# Reshaping a minibinder against an archaeal ACT domain protein

The starting design was a helical minibinder of 94 residues, set against an ACT domain-containing protein from a Candidatus Woesearchaeota archaeon. All structures and binding outcomes here were computational predictions, not experimental measurements.

Target sequence, possibly one domain of the protein: MTSTKQLEMFVRLVMPDNIALTAKHTLLKMGFKLADLRREDYFRFEADAKNTEELKNLLAKTDVLANANKHKVSFDLERDGTKILVTEIDNTSQGLLHTLRERLGFAQIHAASNGTLWTFIGCTEEDAVKMTKELLINEHYQEFKVLQ

Starting binder: QEEEAKELRKIAKKMDKKIVNIAKKLPRMEEEELEGGDDDDDFDELEDFKEKLMQIIFRLKAAKREFKEGKYDLEELKKILKELEELVEEIEEQ

Backbone model:
């Protein structure tokens, strides 16, 4: 049975995230109200697998995606707050996919993409979108969407 | 006041241009790190570069907003520009 699964991978710092802290403080200084702001590396994969658990374990140990000494890896989207995914407009992710398939042996992975996931706590989705437009993207080369 | 405002606009435009140019190079830099093997020092340097760049971008956006509100600080904008220029020089040395 051929089964293509979609897998999301979230990578965050175990130490305080200075980029997220600076962004939060900047947004507060701009007059927005926000209880917390988190940042994660986001990956999405499409893979041929009946059971993704072995694939998850292998991906979590892959140094290209995460450094075990610096990062915490999850494969489940947390349901708190508003999730805003920022991606580059011309991001091909072809280098990532090629490295995973050809160099690291992930023959089962057929598509890969990446971005930055921002989690807004203590505000409305409308405010999170406004804050993203005001600070977190450069419209010349980045776009965003609300993840659900 | 008028002369200061003109200098501020010139500096901000120069910074925007530099940021866009860096952003266009980032995908290639990331691909080269992936292809160049698993050197932890090179990977950490790229992550440090991205962190510095994002902090500069955030400060610039906050400064531009203060400028629209008539609360501008030319010295802060010049400092941000200097930091951006230093960051660009670091990447060009590689």
């Amino acid at each position: 049975m051929t089964s293509t699964k979609q897998l999301e991978m979230f990578v965050r710092l175990v130490m305080p995230d200075n980029i997220a802290l600076t962004a939060k403080h900047t947004l507060l200084k701009m007059g927005f109200k926000l209880a917390d702001l988190r940042r994660e590396d986001y990956f999405r994969f499409e893979a041929d697998a009946k059971n993704t658990e072995e694939l998850k374990n292998l991906l979590a140990k892959t140094d290209v995606l995460a450094n075990a000494n610096k990062h915490k890896v999850s494969f489940d989207l947390e349901r708190d707050g508003t999730k805003i995914l920022v991606t580059e407009i011309d991001n091909t992710s072809q280098g990532l996919l090629h490295t995973l398939r050809e160099r690291l042996g992930f023959a089962q992975i057929h598509a890969a993409s990446n971005g930055t996931l921002w989690t807004f706590i203590g505000c409305t989705e409308e405010d999170a979108v406004k804050m993203t437009k005001e600070l977190l993207i450069n419209e010349h080369y980045q776009e965003f969407k609300v993840l659900q | 006041q008028e002369e200061e405002a003109k200098e501020l606009r010139k500096i901000a435009k120069k910074m925007d241009k530099k940021i866009v140019n860096i952003a266009k190079k980032l995908p290639r830099m990331e691909e080269e790190e992936l292809e160049g093997g698993d050197d932890d020092d090179d990977f950490d340097e790229l992550e440090d570069f991205k962190e510095k760049l994002m902090q500069i971008i955030f400060r610039l956006k906050a400064a531009k907003r203060e400028f629209k509100e008539g609360k501008y600080d030319l010295e802060e904008l010049k400092k941000i520009l200097k930091e951006l220029e230093e960051l660009v020089e670091e990447i060009e040395e590689q």

The binder's second helix placed Phe58 in a largely hydrophobic patch formed by target Ile19, Thr22, Ala23, Leu135 and Leu136, while binder Lys61 and Arg65 hydrogen-bonded to the target backbone nearby. Its first helix ran from target His140 and Tyr141 to a second patch, where binder Leu34 met target Val64 and Leu96.

Each mutant below carried substitutions in the parent, meaning the best binder design up to that point.

## Mutant 1

Val20 to Pro, Ala23 to Val, Glu35 to Leu and Phe58 to His brought a large predicted loss. The binder could no longer be placed reliably on the target. Proline may have disrupted the first helix, and the more polar histidine probably suited the hydrophobic patch poorly.

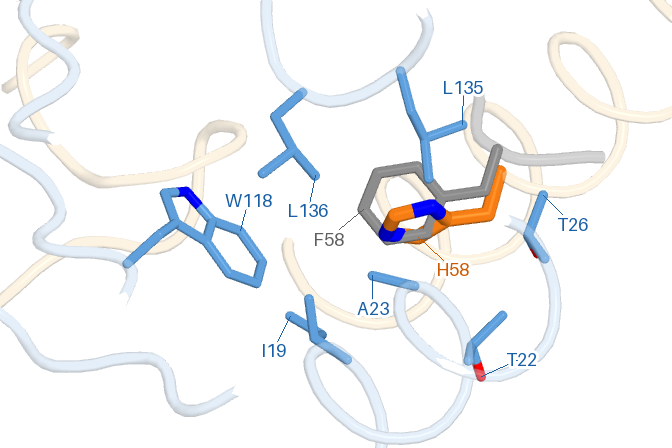
Phe58 to His, overlaid on the parent's pose, with the old side chain gray, the new one orange and target residues, including Ile19, Leu135 and Leu136, blue. Only one of the repeated predictions is pictured each time, with dashes for its possible hydrogen bonds; the description keeps to bonds found in a majority of the models.

## Mutant 2

With Ala23 to Phe, Phe43 to Glu, Glu51 to Asp and Lys61 to Asp, the mutant scored far below the parent. Its position on the target was uncertain. Binder Lys61 had hydrogen-bonded to the backbone of target Ile137, and aspartate's inability to donate such a bond may have contributed.

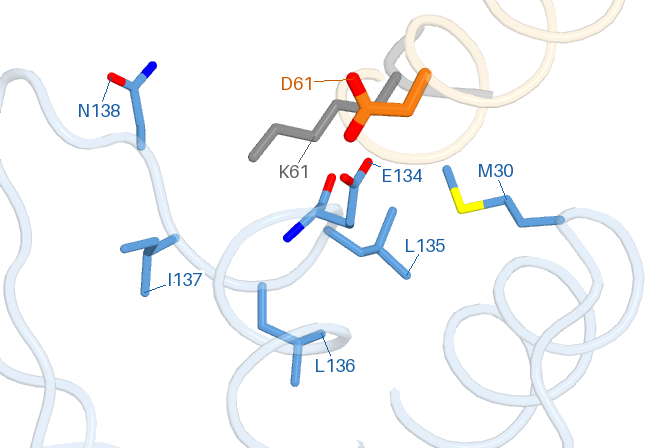
Lys61 to Asp, overlaid on the parent's pose, near target Glu134, Leu135 and Ile137.

## Mutant 3

Glu31 to Asn and Lys61 to Trp made predicted binding much weaker. No dependable arrangement emerged. Binder Glu31 had rested against target Gly95, and Lys61 against target Leu135, where a bulky indole might have struggled to reproduce lysine's hydrogen bond.

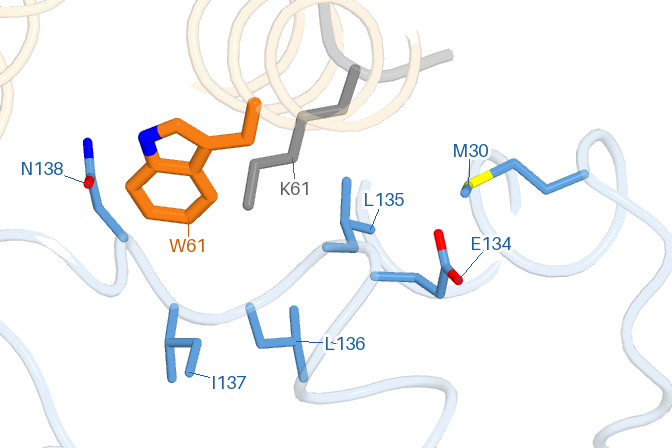
Lys61 to Trp beside target Leu135 and Ile137.

## Mutant 4

The predicted effect of Glu31 to Ser, Gly37 to Glu, Glu51 to Gln and Met54 to Gly was strongly negative. The complex was too uncertain to read. Glycine removed a side chain that had covered target Ile19, and may also have loosened the binder's second helix.

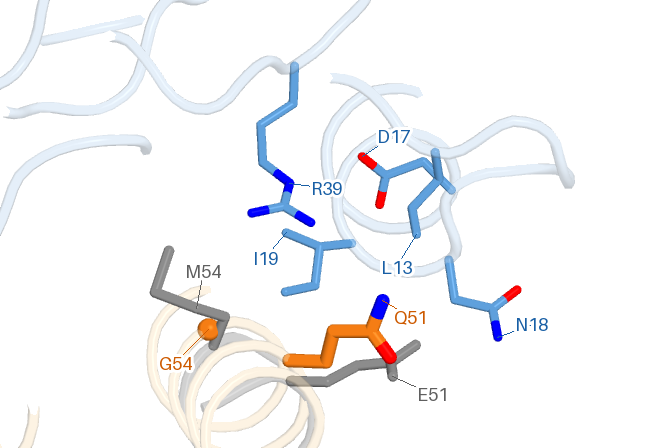
Glu51 to Gln and Met54 to Gly near target Asn18, Ile19 and Arg39.

## Mutant 5

Met54 to Thr and Arg65 to Tyr left predicted binding about the same, so the parent stayed. Threonine still touched target Ile19. Tyrosine gave up the salt bridge to target Glu134 but kept the packing and backbone hydrogen bond with target Met30, suggesting that the charge was dispensable.

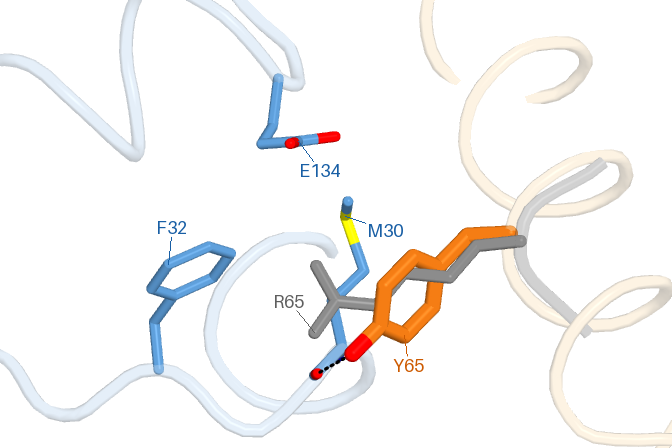
Arg65 to Tyr with target Met30, Phe32 and Glu134.

## Mutant 6

Val20 to Ile with Glu51 to Asn scored about level with the parent and was not kept. Isoleucine preserved the contact with target His140, while asparagine stayed against target Ile19 but lost the hydrogen bond to target Asn18. Elsewhere, binder Asp38 gained a salt bridge to target Arg103, perhaps offset by binder Glu30 approaching the like-charged target Glu88.

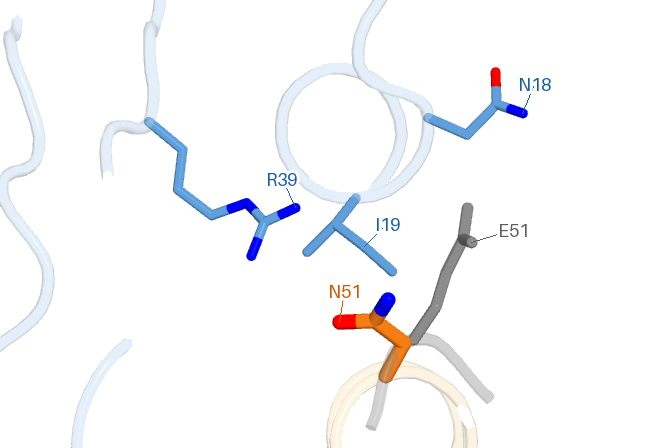
Glu51 to Asn beside target Asn18, Ile19 and Arg39.

## Mutant 7

Gly37 to Asp and Lys50 to Met produced a predicted loss. The binder's placement became unreliable, which the old contacts did not explain: Gly37 had only grazed target Arg103, and binder Lys50 had no lasting target partner. The binder's loop may have needed glycine's flexibility.

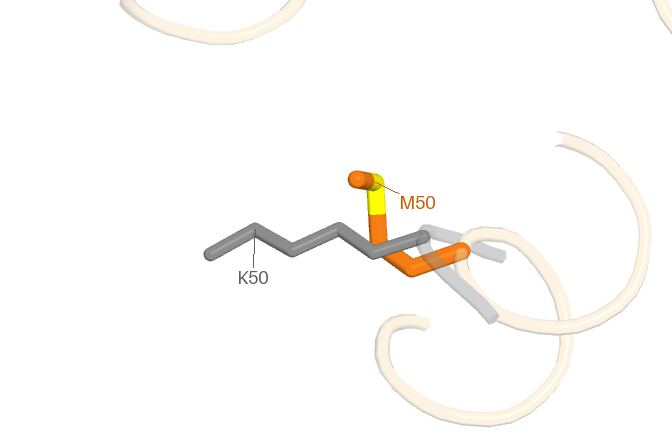
Lys50 to Met, with no target residue near enough to draw.

## Mutant 8

Lys13 to Gln, Lys24 to Arg, Ile57 to Asn and Arg65 to Tyr gave a large predicted gain, and this mutant became the parent. Binder Arg24 hydrogen-bonded to the backbone of target His140, where lysine had made no stable contact. The unchanged binder Asp16 gained hydrogen bonds to target Asn138 and His140. Binder Tyr65 lay against target Met30 and Glu134, whereas binder Asn57 only brushed the target and Gln13 stayed clear.

The new hydrogen bonds plausibly outweighed lost contacts with target Asn18 and Thr22, although no single substitution could be credited.

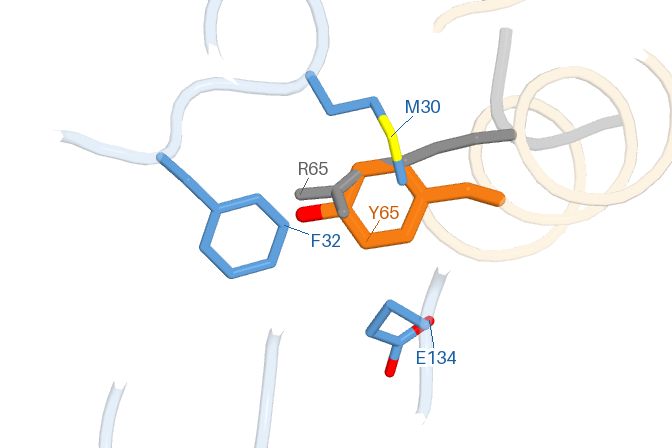
Arg65 to Tyr near target Met30, Phe32 and Glu134.

## Mutant 9

Asp38 to Glu and Lys68 to Met had a roughly neutral predicted effect and were not carried forward. Their respective salt bridges to target Arg103 and Glu134 disappeared, suggesting that these charge pairs added little.

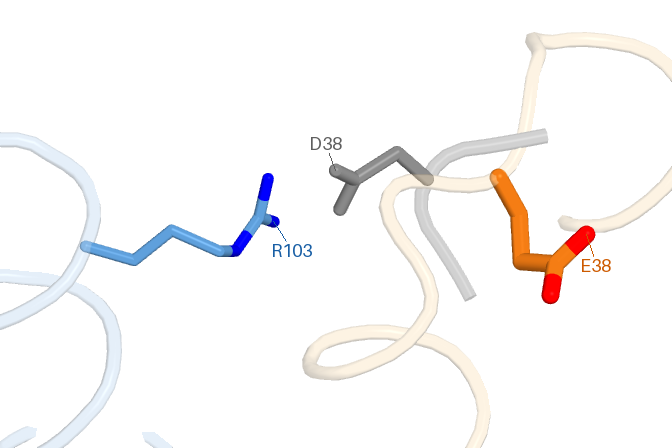
Asp38 to Glu near target Arg103.

## Mutant 10

Predicted binding was stronger with Glu51 to Asn, Lys61 to Asn, Ala63 to Ser and Lys68 to Arg, all of which passed into the new parent. Binder Asn61 hydrogen-bonded to the target backbone at Leu135 and Ile137, where lysine had reached Lys133 and Ile137. A short, neutral amide seemed to suit this stretch, despite the lost salt bridge to target Glu139.

Binder Asn51 gave up a salt bridge to target Arg39, binder Arg68 kept the one to target Glu134, and binder Ser63 remained outside the interface. Binder Asn57 also gained a hydrogen bond to target Tyr141.

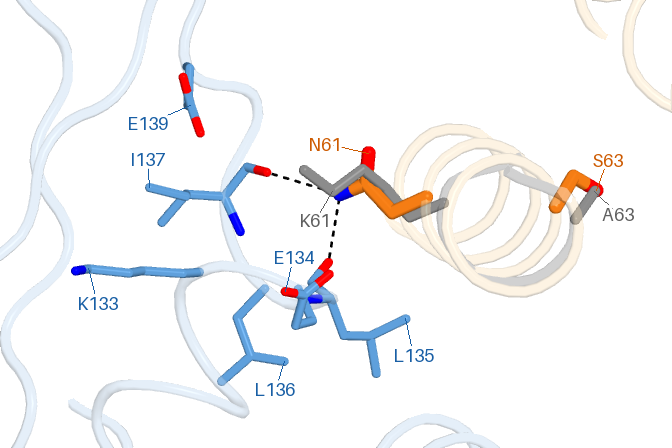
Lys61 to Asn and Ala63 to Ser, with target Lys133, Leu135, Ile137 and Glu139.

## Mutant 11

The mutant carrying Ala23 to Ser, Glu31 to Arg, Glu35 to Ala and Asn51 to Val scored below the parent. Binder position 35 lost its backbone hydrogen bond to target Arg103, and binder Asp44 lost its salt bridge to target Lys70. The other substituted positions kept their partners, and the cause remained unclear.

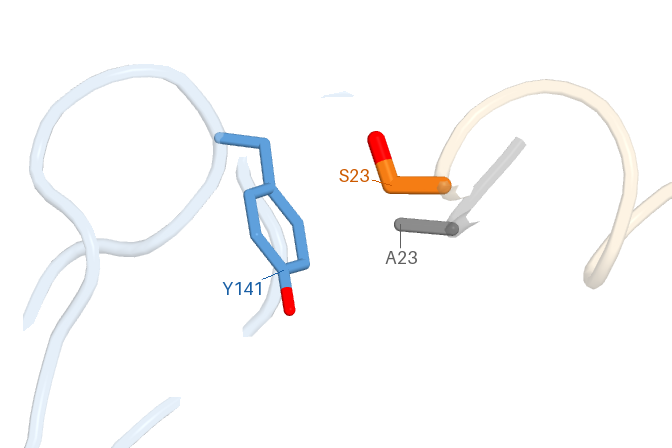
Binder Ala23 to Ser beside target Tyr141.

## Mutant 12

Asp16 to Tyr and Phe58 to Leu caused a large predicted loss. Leucine still reached target Ala23 and Leu135, but no longer Ile19, Trp118 or Leu136. Tyrosine lost aspartate's contact with target His140, and the binder shifted, breaking other contacts along its first helix. An underfilled hydrophobic patch was a likely cause, though the tyrosine may have shared the blame.

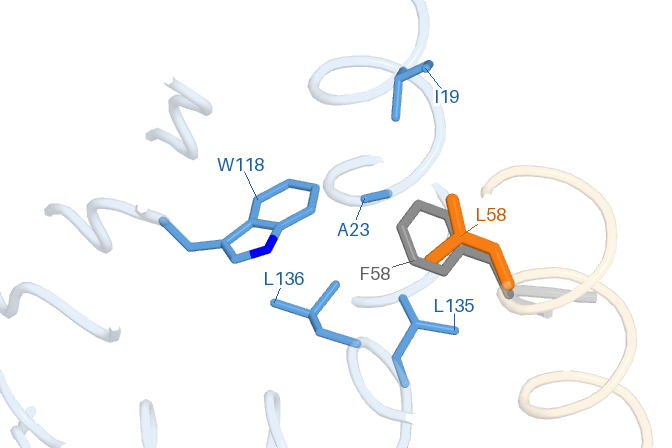
Phe58 to Leu among target Ile19, Ala23, Trp118, Leu135 and Leu136.

## Mutant 13

Pro27 to Lys and Leu34 to Met had a positive predicted effect, making this the new parent. Methionine retained leucine's contacts with target Val64 and Thr99 and also reached Leu96, probably through its longer, flexible chain. Binder Glu35 gained a hydrogen bond to target Thr99. Binder Lys27 hardly met the target, so any benefit there may have come from removing a proline from the helix.

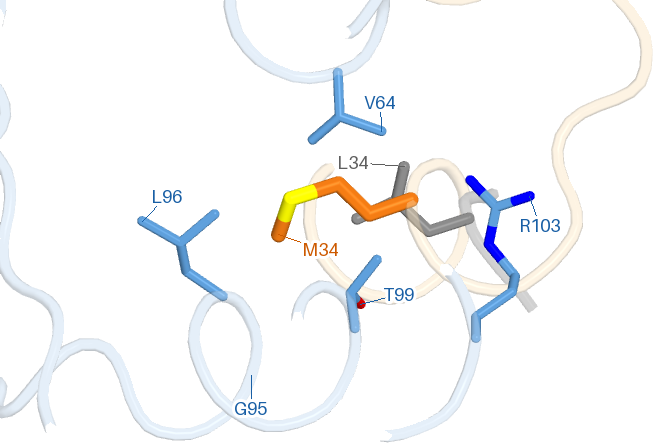
Leu34 to Met with target Val64, Leu96 and Thr99.

## Mutant 14

After Asn51 to Gln and Asn61 to Val, predicted binding was much weaker. Glutamine kept the contact with target Ile19. Valine still touched target Leu135, but its hydrocarbon side chain could not hydrogen-bond to the target backbone, which seemed the likeliest explanation. Contacts with target Asn138, Thr99 and Trp118 were also lost elsewhere.

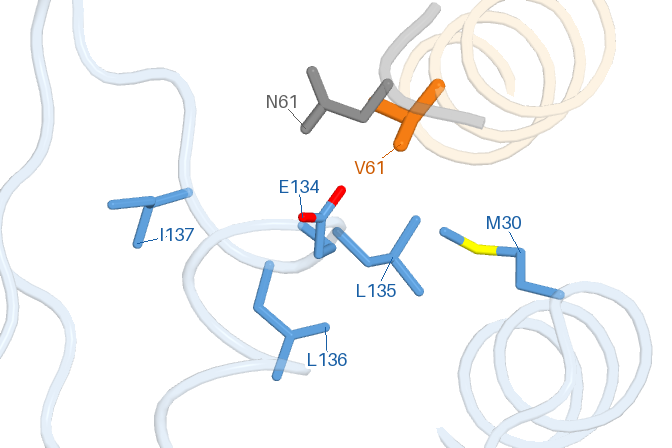
Asn61 to Val beside target Leu135 and Ile137.

## Mutant 15

Together, Ile19 to Phe, Glu31 to Ser, Met34 to Lys and Gln55 to Leu scored below the parent. Lysine no longer nestled against target Leu96 and Thr99, and its charge probably suited that patch poorly. Binder Phe19 and Ser31 only skimmed target Tyr141 and Gly95, respectively. A new contact between binder Leu55 and target Thr22 apparently did not compensate.

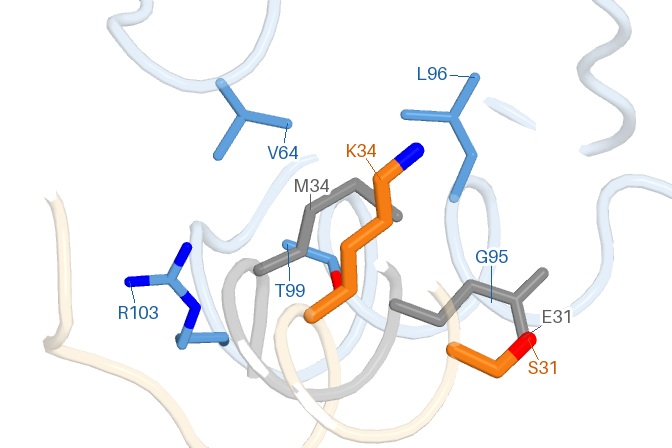
Met34 to Lys and Glu31 to Ser near target Val64, Gly95, Leu96 and Thr99.

## Mutant 16

Glu35 to Ala and Ala62 to Met made little predicted difference, and the parent was retained. Alanine lost the hydrogen bonds to target Thr99, while methionine settled against target Thr26, Lys29 and Met30. The effects may have cancelled, or both may have been small.

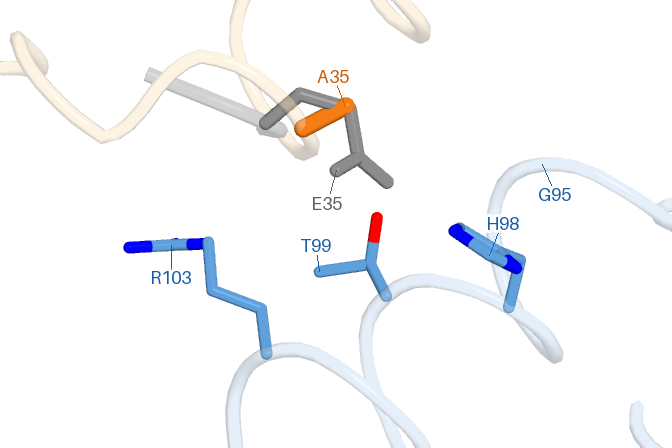
Glu35 to Ala near target Thr99 and Arg103.

## The final design

Mutant 13 was the best overall, scoring far above the start with a confidently predicted interface. It carried Lys13 to Gln, Lys24 to Arg, Pro27 to Lys, Leu34 to Met, Glu51 to Asn, Ile57 to Asn, Lys61 to Asn, Ala63 to Ser, Arg65 to Tyr and Lys68 to Arg.

Final binder: QEEEAKELRKIAQKMDKKIVNIARKLKRMEEEEMEGGDDDDDFDELEDFKNKLMQINFRLNASKYEFREGKYDLEELKKILKELEELVEEIEEQ

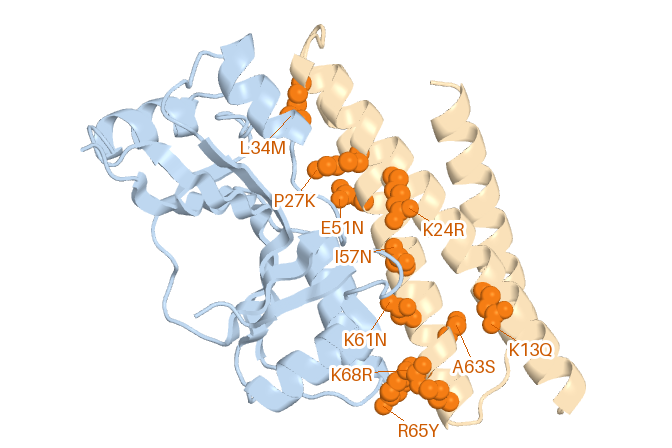
The final complex, with the target pale blue, the binder pale orange and side chains that differ from the start as orange spheres.

## What the predictions favored

Substitutions always came in groups, so preferences at single positions were inferences. On the binder's second helix, the predictions favored a large hydrophobic ring at position 58, spanning target Ile19, Ala23, Trp118, Leu135 and Leu136. Beside it, position 61 did best with a compact hydrogen-bond donor, asparagine, facing the target backbone. Binder Tyr65 covered target Met30 and Phe32.

On the first helix, they favored a flexible hydrophobic side chain at binder position 34, against target Val64, Leu96 and Thr99. Around target Asn138, His140 and Tyr141, the preferred binder combined polar Asp16 and Asn57 with aliphatic residues at 19, 20 and 23. Salt bridges from binder positions 38 and 68 appeared expendable.

The binder substitutions to avoid, judging by the predicted losses they accompanied, included His or Leu at 58, Asp, Trp or Val at 61, Lys at 34, acidic replacements for Gly37, and new proline or glycine within the helices.